Student: The target is a YwqK family antitoxin from a Streptomyces toxin-antitoxin system: MRRIDIDDPDVEVDFDHRLLHHGEPFTGEAEEYLAGHRVSLVTYQDGYKNGPFREWFKSGALRAEGTMRMGFVSGEFTRWHENGTLAKKTVNSPDDRTPLAAFEWDEEGRPTRSWERGHAQG

The starting binder is a nanobody: EVQLVESGGGVVQPGGSLRLSCAASGFDVDFTDMYWYRQAAGIERELIASIGFFNSRYYVDSVKGRFTISRDNSENTMYLQMNSLRAEDTGLYYCTAIVIEYSDSDYSRIDYWGQGTLVTVSS

The predicted pose of the binder on its target:
């Protein structure tokens, strides 16, 4: 699988919001660096975000991961606090960008949000 | 409460530089699609730059190579660095974001806009 730096001068975004490399819709992985540290790795197909993605804090700790389908987050999207505890989790419809559930926690692991679509909260 | 507050506009000569800021509250800037628009007098608002989840950046042709969009998670702020400014860059600059808000058994996607910051490029 091809891997490119998203800040490469040959990388651009077209009118249809496709990622292009040398003028062609990109298929592969695009990575981003911040001050020499990799902070994201995102899968593209035909110029659209499609497949696995990960983000990291500059420290190297995992910040986020999930799966894209044609530009939208599909299924589970998990985020962590820098200390490694869960911060957020959302569940999204695989067919569209409809959120189905959302959960949040503080840095001590205490729940601060629990939401499910179509369920009365209380 | 979600708020977007632009700042950094001003009067500058052609060829000059300005850095616009969009301070956000009520959501995290780095996990939200965010946009810069501008509006010249008598013209509809136009998208000029955007930054997505994974710092994928889009620029319209008229600003490519001159403008840089970025964000800083620690300040919860998006920026637009504008270099080599031209008279046609004069206008009111807005930052925007599409934020998902959850309530009871439902949700909504809400398009938030700041009040704008004025950029004037004149000799």
């Amino acid at each position: 699988m091809r891997r490119i730096d998203i800040d490469d001068p040959d990388v651009e975004v077209d009118f249809d919001h496709r990622l292009l490399h040398h003028g062609e819709p990109f298929t592969g992985e695009a990575e981003e660096y911040l001050a020499g540290h990799r902070v994201s790795l995102v899968t593209y197909q035909d110029g659209y975000k499609n497949g696995p993605f990960r983000e990291w804090f500059k420290s190297g700790a995992l910040r986020a991961e999930g799966t894209m389908r044609m530009g939208f987050v599909s299924g589970e999207f998990t985020r962590w606090h820098e200390n490694g505890t869960l911060a957020k989790k959302t569940v999204n419809s695989p067919d569209d960008r409809t959120p189905l559930a959302a959960f949040e926690w503080d840095e001590e692991g205490r729940p601060t949000r629990s939401w499910e679509r179509g369920h009365a909260q209380g | 409460e979600v708020q977007l507050v632009e700042s950094g506009g001003g009067v500058v000569q052609p060829g000059g530089s300005l850095r616009l800021s969009c301070a956000a509250s009520g959501f995290d800037v780095d996990f939200t699609d965010m946009y810069w628009y501008r509006q010249a007098a008598g013209i509809e608002r136009e998208l000029i730059a955007s930054i997505g989840f994974f710092n994928s950046r889009y620029y319209v042709d008229s600003v490519k190579g001159r403008f840089t969009i970025s964000r800083d998670n620690s300040e919860n702020t998006m920026y637009l660095q504008m270099n080599s400014l031209r008279a046609e860059d004069t206008g009111l600059y807005y930052c925007t974001a599409i934020v998902i808000e959850y309530s009871d058994s439902d949700y909504s996607r809400i398009d938030y806009w700041g009040q704008g910051t004025l950029v004037t490029v004149s000799s």

How does it sit, numbering each chain sequentially rather than by an antibody scheme?

Tutor: Every structure and binding effect here comes from computation, not experiment. In CDR1, Asp28 and Asp30 form salt bridges with target Lys88 and Arg63, while Phe31 rests against target Ala64, Phe77 and Arg79. In CDR2, Phe53 meets target Val73 and Phe77, and Phe54 covers a patch of target Val42, Lys49, Phe53, Glu55 and Met68. CDR3 runs along target Trp115, making backbone hydrogen bonds and laying Tyr102 and Tyr107 against it. This design is our first incumbent, the running best on which each trial builds.

Student: What does changing binder Asp104 to Gly do?

Tutor: Computed binding goes down sharply. The Asp104 backbone hydrogen-bonds to target Trp115, and the variant cannot be placed reliably. Glycine may make the loop too flexible.

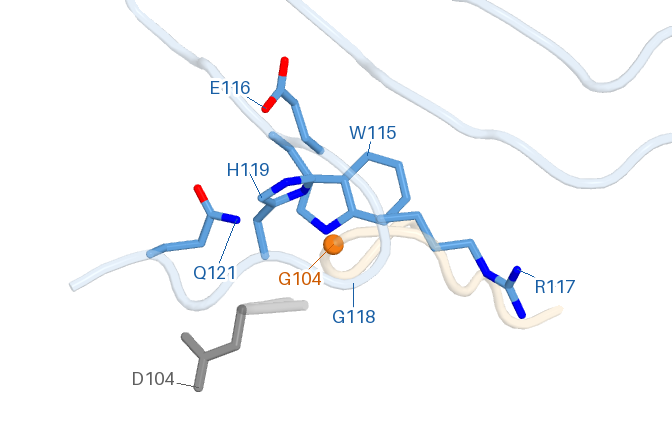
Asp104 to Gly is overlaid on the incumbent's pose near target Trp115 and Gly118, with the old side chain gray, the new residue orange and the target blue. Each close-up shows one of several predicted models, with close polar atoms joined by dashes; some don't hold up in repeat predictions, and the text doesn't count them.

Student: And Phe31 to Tyr together with Asp104 to Gly?

Tutor: The modelled interaction gets weaker, though less so than with Gly104 alone. Tyrosine adds a hydroxyl to the ring lying against target Phe77 and Arg79, but with no dependable pose, contacts cannot explain the milder loss.

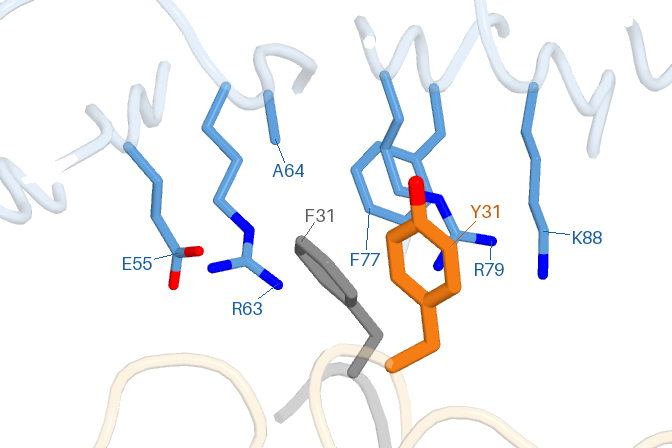
Phe31 to Tyr is overlaid on the incumbent's pose near target Ala64, Phe77 and Arg79.

Student: What about Phe54 to Met with Tyr102 to His?

Tutor: That is predicted to impair binding severely. It replaces the rings touching the target's Val42 patch and Trp115, and the binder's placement becomes uncertain. Neither substitution can be blamed alone.

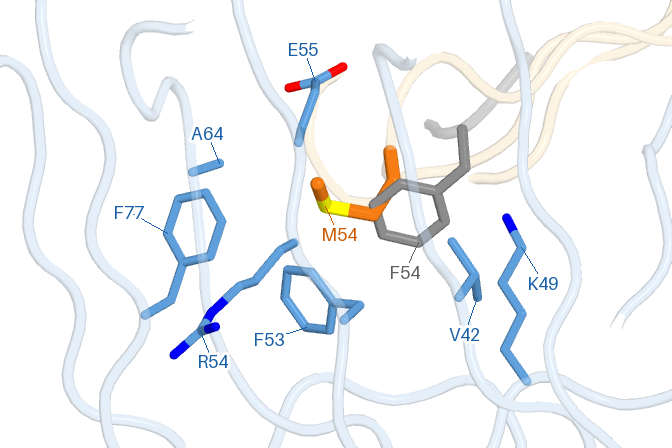
Phe54 to Met appears with target Val42, Phe53 and Glu55.

Student: Tyr102 to Ala, by itself?

Tutor: Computed binding goes down. Tyrosine contacts target Pro99, Ala102, Arg113 and Trp115. A methyl group probably cannot cover that surface, though there is no trustworthy pose to check.

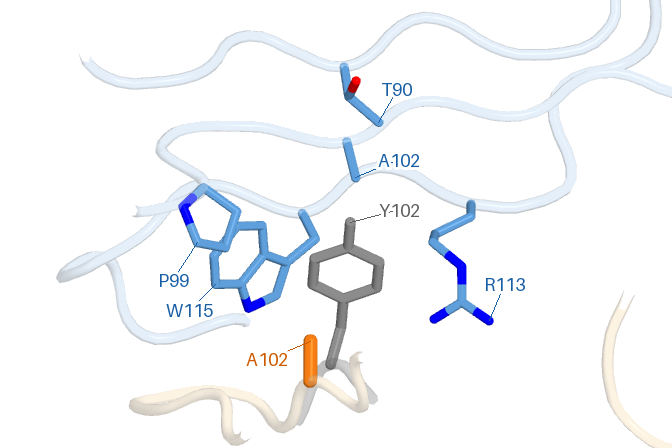
Tyr102 to Ala is overlaid on the incumbent's pose near target Pro99 and Trp115.

Student: How does binder Phe53 to Asp fare?

Tutor: The modelled interaction weakens. Packing against target Val73 and Phe77 gives way to a backbone hydrogen bond to target Lys49, and binder Asp28 gains a salt bridge with target Arg79. Those polar gains apparently cannot repay the lost hydrophobic contact.

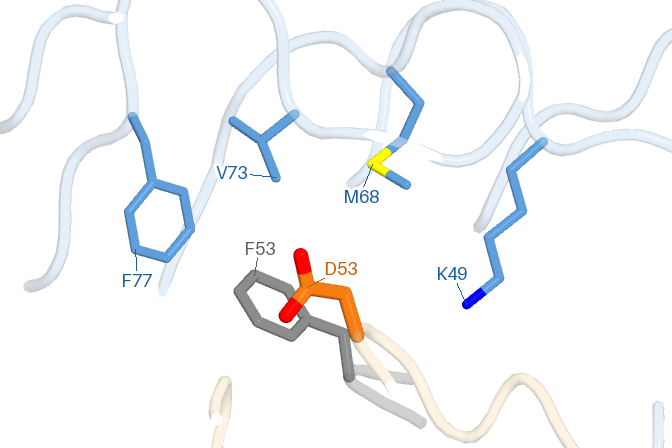
Binder Phe53 to Asp appears with target Lys49, Val73 and Phe77.

Student: And Gly52 to Leu?

Tutor: It is predicted to improve binding, and Leu52 joins the incumbent. Glycine has no lasting target contact, whereas leucine reaches target His17. That added packing seems to outweigh binder Phe54 losing touch with target Lys49.

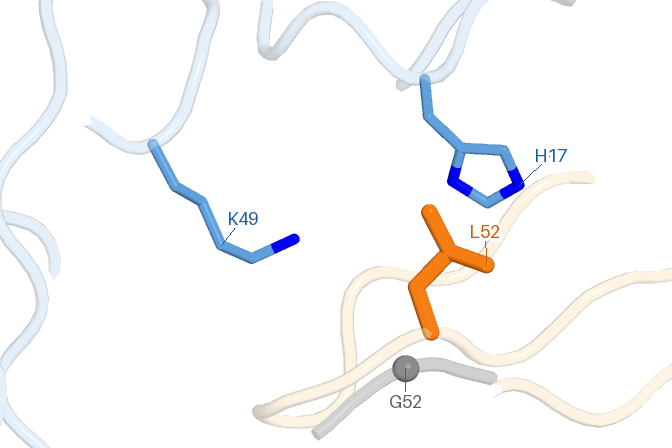
Gly52 to Leu appears with target His17 and Lys49.

Student: What does Asp104 to Gly do in this background?

Tutor: Computed binding drops steeply. Here the Asp104 backbone bonds to target Gln121, and glycine again leaves the pose unresolved, consistent with a loosened loop.

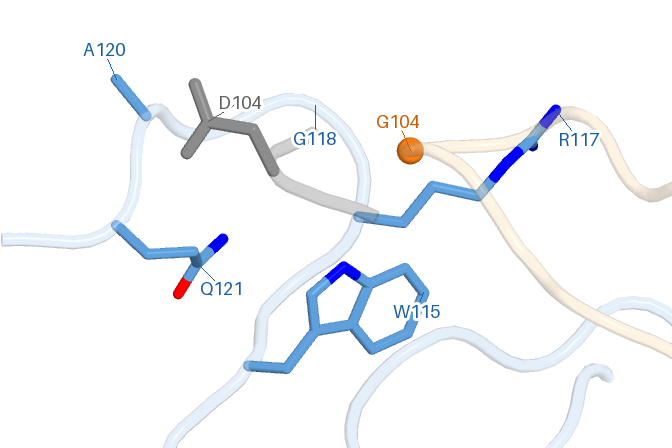
Asp104 to Gly is overlaid on the incumbent's pose near target Trp115 and Gln121.

Student: Phe54 to Ile with Tyr102 to Phe?

Tutor: The modelled interaction gets stronger, and both are carried forward. Ile54 keeps target Val42, Phe53 and Glu55 and recovers Lys49 and Met68. Phe102 preserves the ring contacts, adding packing and a backbone hydrogen bond with target Arg113. Binder Ser50 and Ser56 also gain contacts with target His17. The credit belongs to the pair.

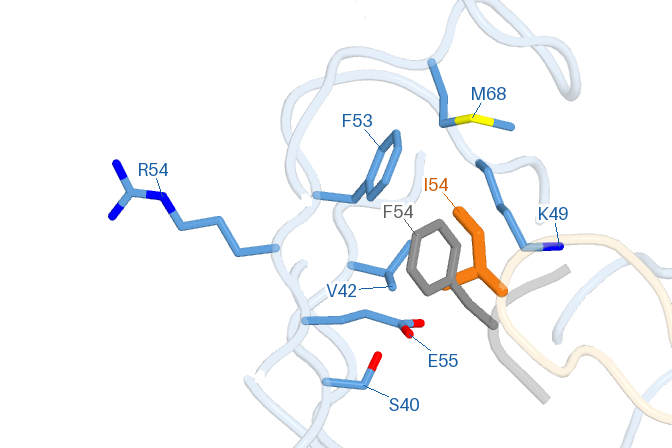
Phe54 to Ile appears with target Val42, Lys49 and Met68.

Student: What happens with Ser56 to His?

Tutor: Computed binding falls a long way. Serine nestles against target His17 with hydrogen bonds, while histidine only grazes target Lys49. Binder Ser50, Tyr58 and Ser103 lose contacts too, suggesting that the larger ring fits poorly and shifts the interface.

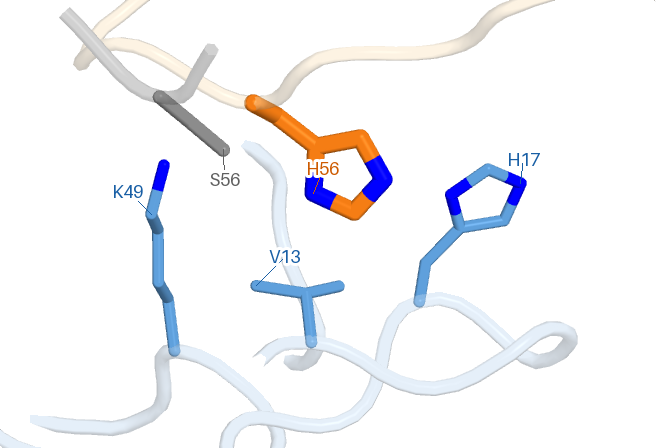
Ser56 to His appears with target Val13, His17 and Lys49.

Student: Tyr107 to Ala?

Tutor: Predicted binding is about the same, so the incumbent stays. Alanine still touches target Pro99 and Trp115 but gives up Thr98 and Arg117, so the ring's extra reach seems to contribute little.

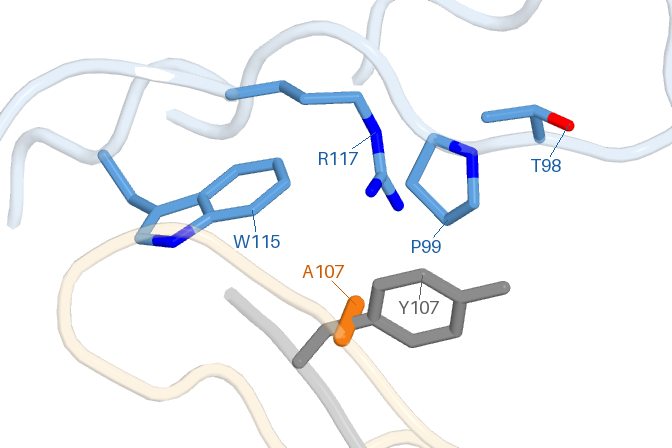
Tyr107 to Ala appears with target Thr98, Pro99, Trp115 and Arg117.

Student: How about Asn55 to Tyr?

Tutor: The modelled interaction holds level, and Asn55 remains. Asparagine only brushes target Glu32, while tyrosine lies against it and target Ile6. Binder Ser56 swaps one hydrogen bond for another, and binder Phe53 loses target Phe53 and Met68, so gains and losses may cancel.

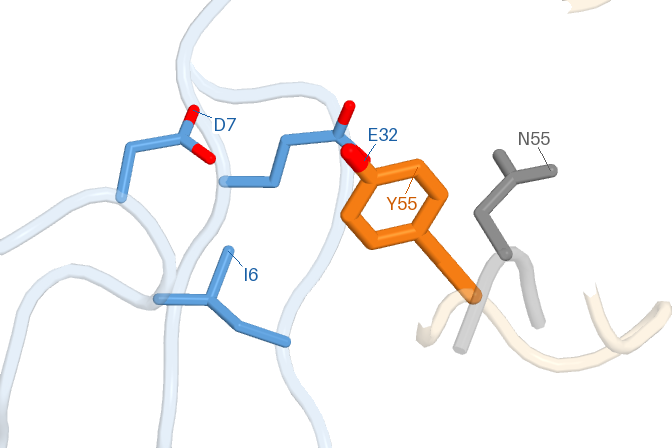
Asn55 to Tyr appears with target Ile6, Asp7 and Glu32.

Student: And Asp28 to Asn?

Tutor: This is predicted to impair binding greatly. Aspartate pairs with target Lys88, and the variant has no reliable pose. Since asparagine is similar in size but neutral, the charge is probably what matters.

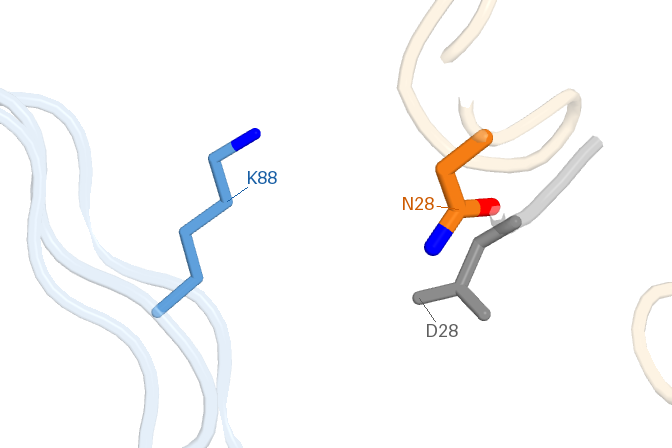
Asp28 to Asn appears with target Lys88.

Student: What of Ile54 to Leu?

Tutor: Computed binding goes up, making this the incumbent. Both isomers touch the same target residues. Binder Ser56 gains a hydrogen bond to target Lys49, while it and Ser50 lose theirs to target His17. The contacts offer no clear explanation, though leucine's branching may suit the patch better.

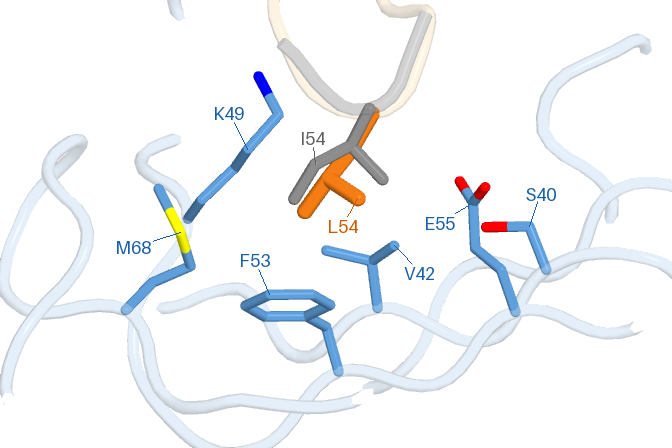
Ile54 to Leu appears with target Val42, Phe53 and Met68.

Student: With Leu54 present, what does Asp104 to Gly do?

Tutor: The modelled interaction gets weaker. Glycine's backbone bonds to target Trp115 and Gln121, but aspartate's side-chain bond to the Gln121 backbone disappears. Binder Ser103 loses its bond to target Trp115, although Ser50 regains target His17. Loop flexibility remains a plausible cause.

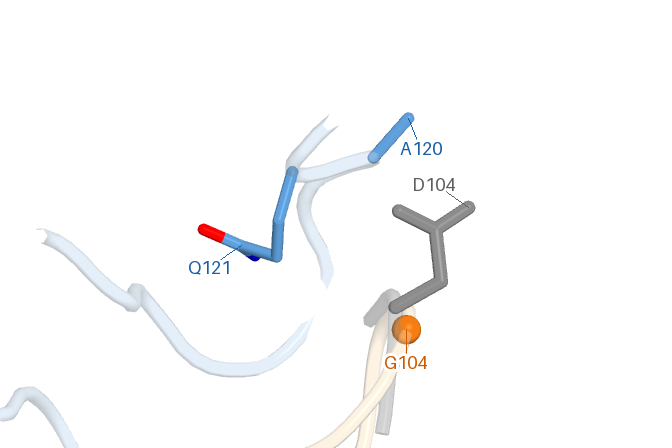
Asp104 to Gly appears with target Ala120 and Gln121.

Student: Leu52 to Arg?

Tutor: Computed binding hardly moves, and Leu52 stays. Arginine also leans on target His17, to which binder Ser50 and Ser56 regain hydrogen bonds. Reaching that histidine may matter more than charge.

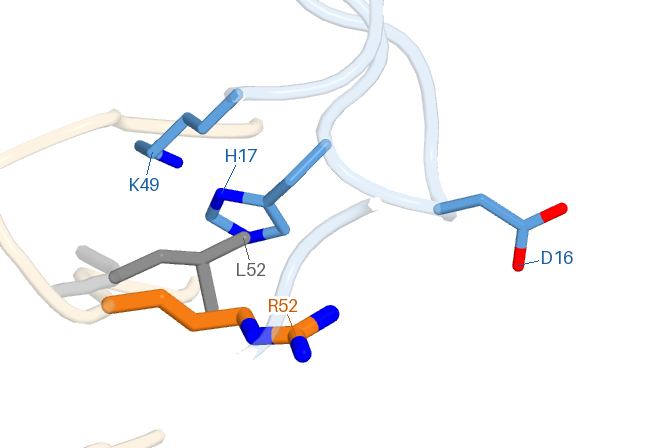
Leu52 to Arg appears with target Asp16, His17 and Lys49.

Student: What about Arg57 to Thr with Ser105 to Ile?

Tutor: The modelled interaction gets much weaker, with no settled pose. Threonine cannot reproduce arginine's salt bridge with target Glu32, and isoleucine might disturb serine's backbone pairing with target Gly118. Either or both could be responsible.

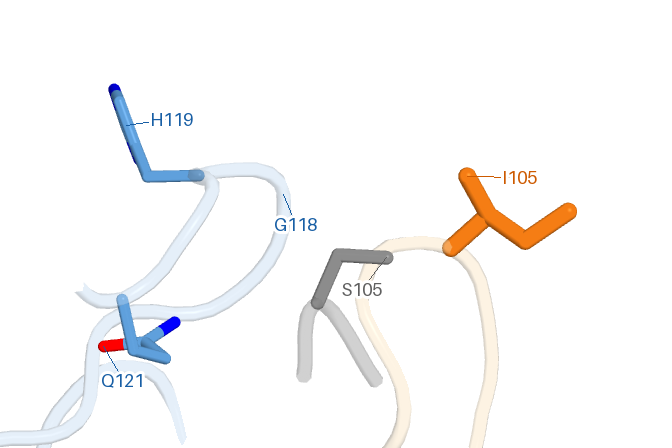
Ser105 to Ile is overlaid on the incumbent's pose near target Gly118, His119 and Gln121.

Student: Leu54 to Gly with Asp106 to Asn?

Tutor: Together they are predicted to impair binding heavily. Glycine merely skims the patch that leucine covers. Asn106 keeps the backbone bond to target Trp115 but loses the salt bridge with target Arg117. Neighbouring contacts also shift, and the costs of lost packing and lost charge cannot be separated.

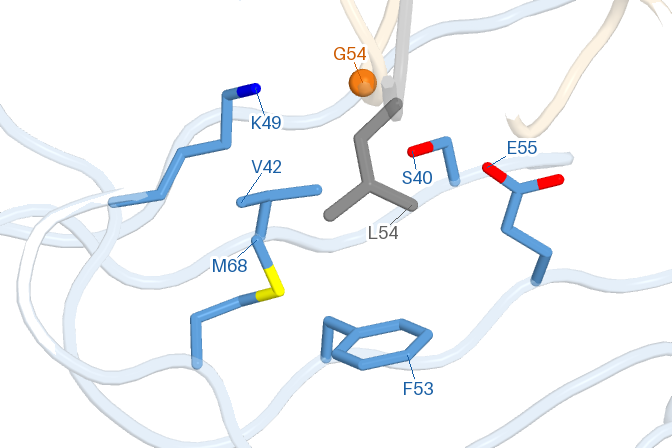
Leu54 to Gly appears with target Val42, Glu55 and Met68.

Student: And Leu52 to Asn with Arg57 to Met?

Tutor: Computed binding goes far down. Asn52 loses the packing against target His17, and Met57 trades the salt bridge with target Glu32 for a glancing touch on that histidine. Binder Phe53 loses contacts too. Gains elsewhere apparently fall short, and neither substitution is isolated.

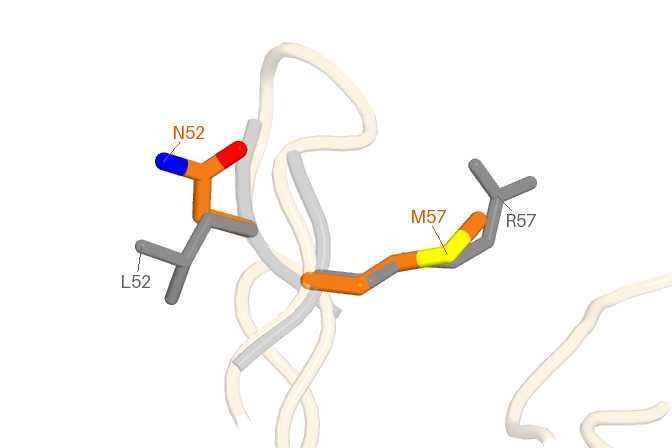
Arg57 to Met and Leu52 to Asn appear with the old binder laid onto the new pose, and no target residue near enough to draw.

Student: Which design ranks highest overall?

Tutor: The one carrying Gly52 to Leu, Phe54 to Leu and Tyr102 to Phe. Its predicted binding is far stronger than the start's, and its interface is modelled with confidence: EVQLVESGGGVVQPGGSLRLSCAASGFDVDFTDMYWYRQAAGIERELIASILFLNSRYYVDSVKGRFTISRDNSENTMYLQMNSLRAEDTGLYYCTAIVIEFSDSDYSRIDYWGQGTLVTVSS

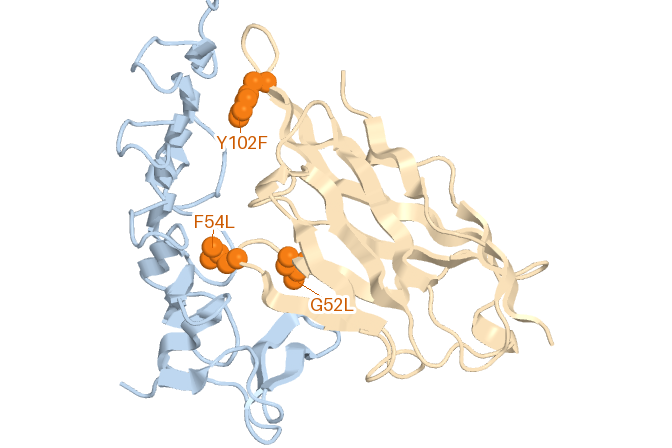
The whole final complex has the target pale blue and the binder pale orange, with side chains differing from the start as orange spheres.

Student: So what does this target want from a binder?

Tutor: The predictions favor a hydrophobic CDR2: a side chain at 52 long enough to pack against target His17, phenylalanine at 53 against target Val73 and Phe77, and leucine over isoleucine at 54 on the target's Val42 patch. In CDR3, they favor a ring such as phenylalanine at 102 against target Pro99 and Trp115, with Asp104 in a loop making backbone hydrogen bonds.

They also favor complementary charges, most clearly binder Asp28 opposite target Lys88. Binder Arg57 and Asp106, facing target Glu32 and Arg117, look worth keeping, though that evidence comes from paired substitutions. Binder positions 55 and 107 tolerate the changes tried. The predictions argue against neutralizing 28, putting aspartate at 53, enlarging Ser56 to histidine, trimming 102 to alanine, or placing glycine at 104.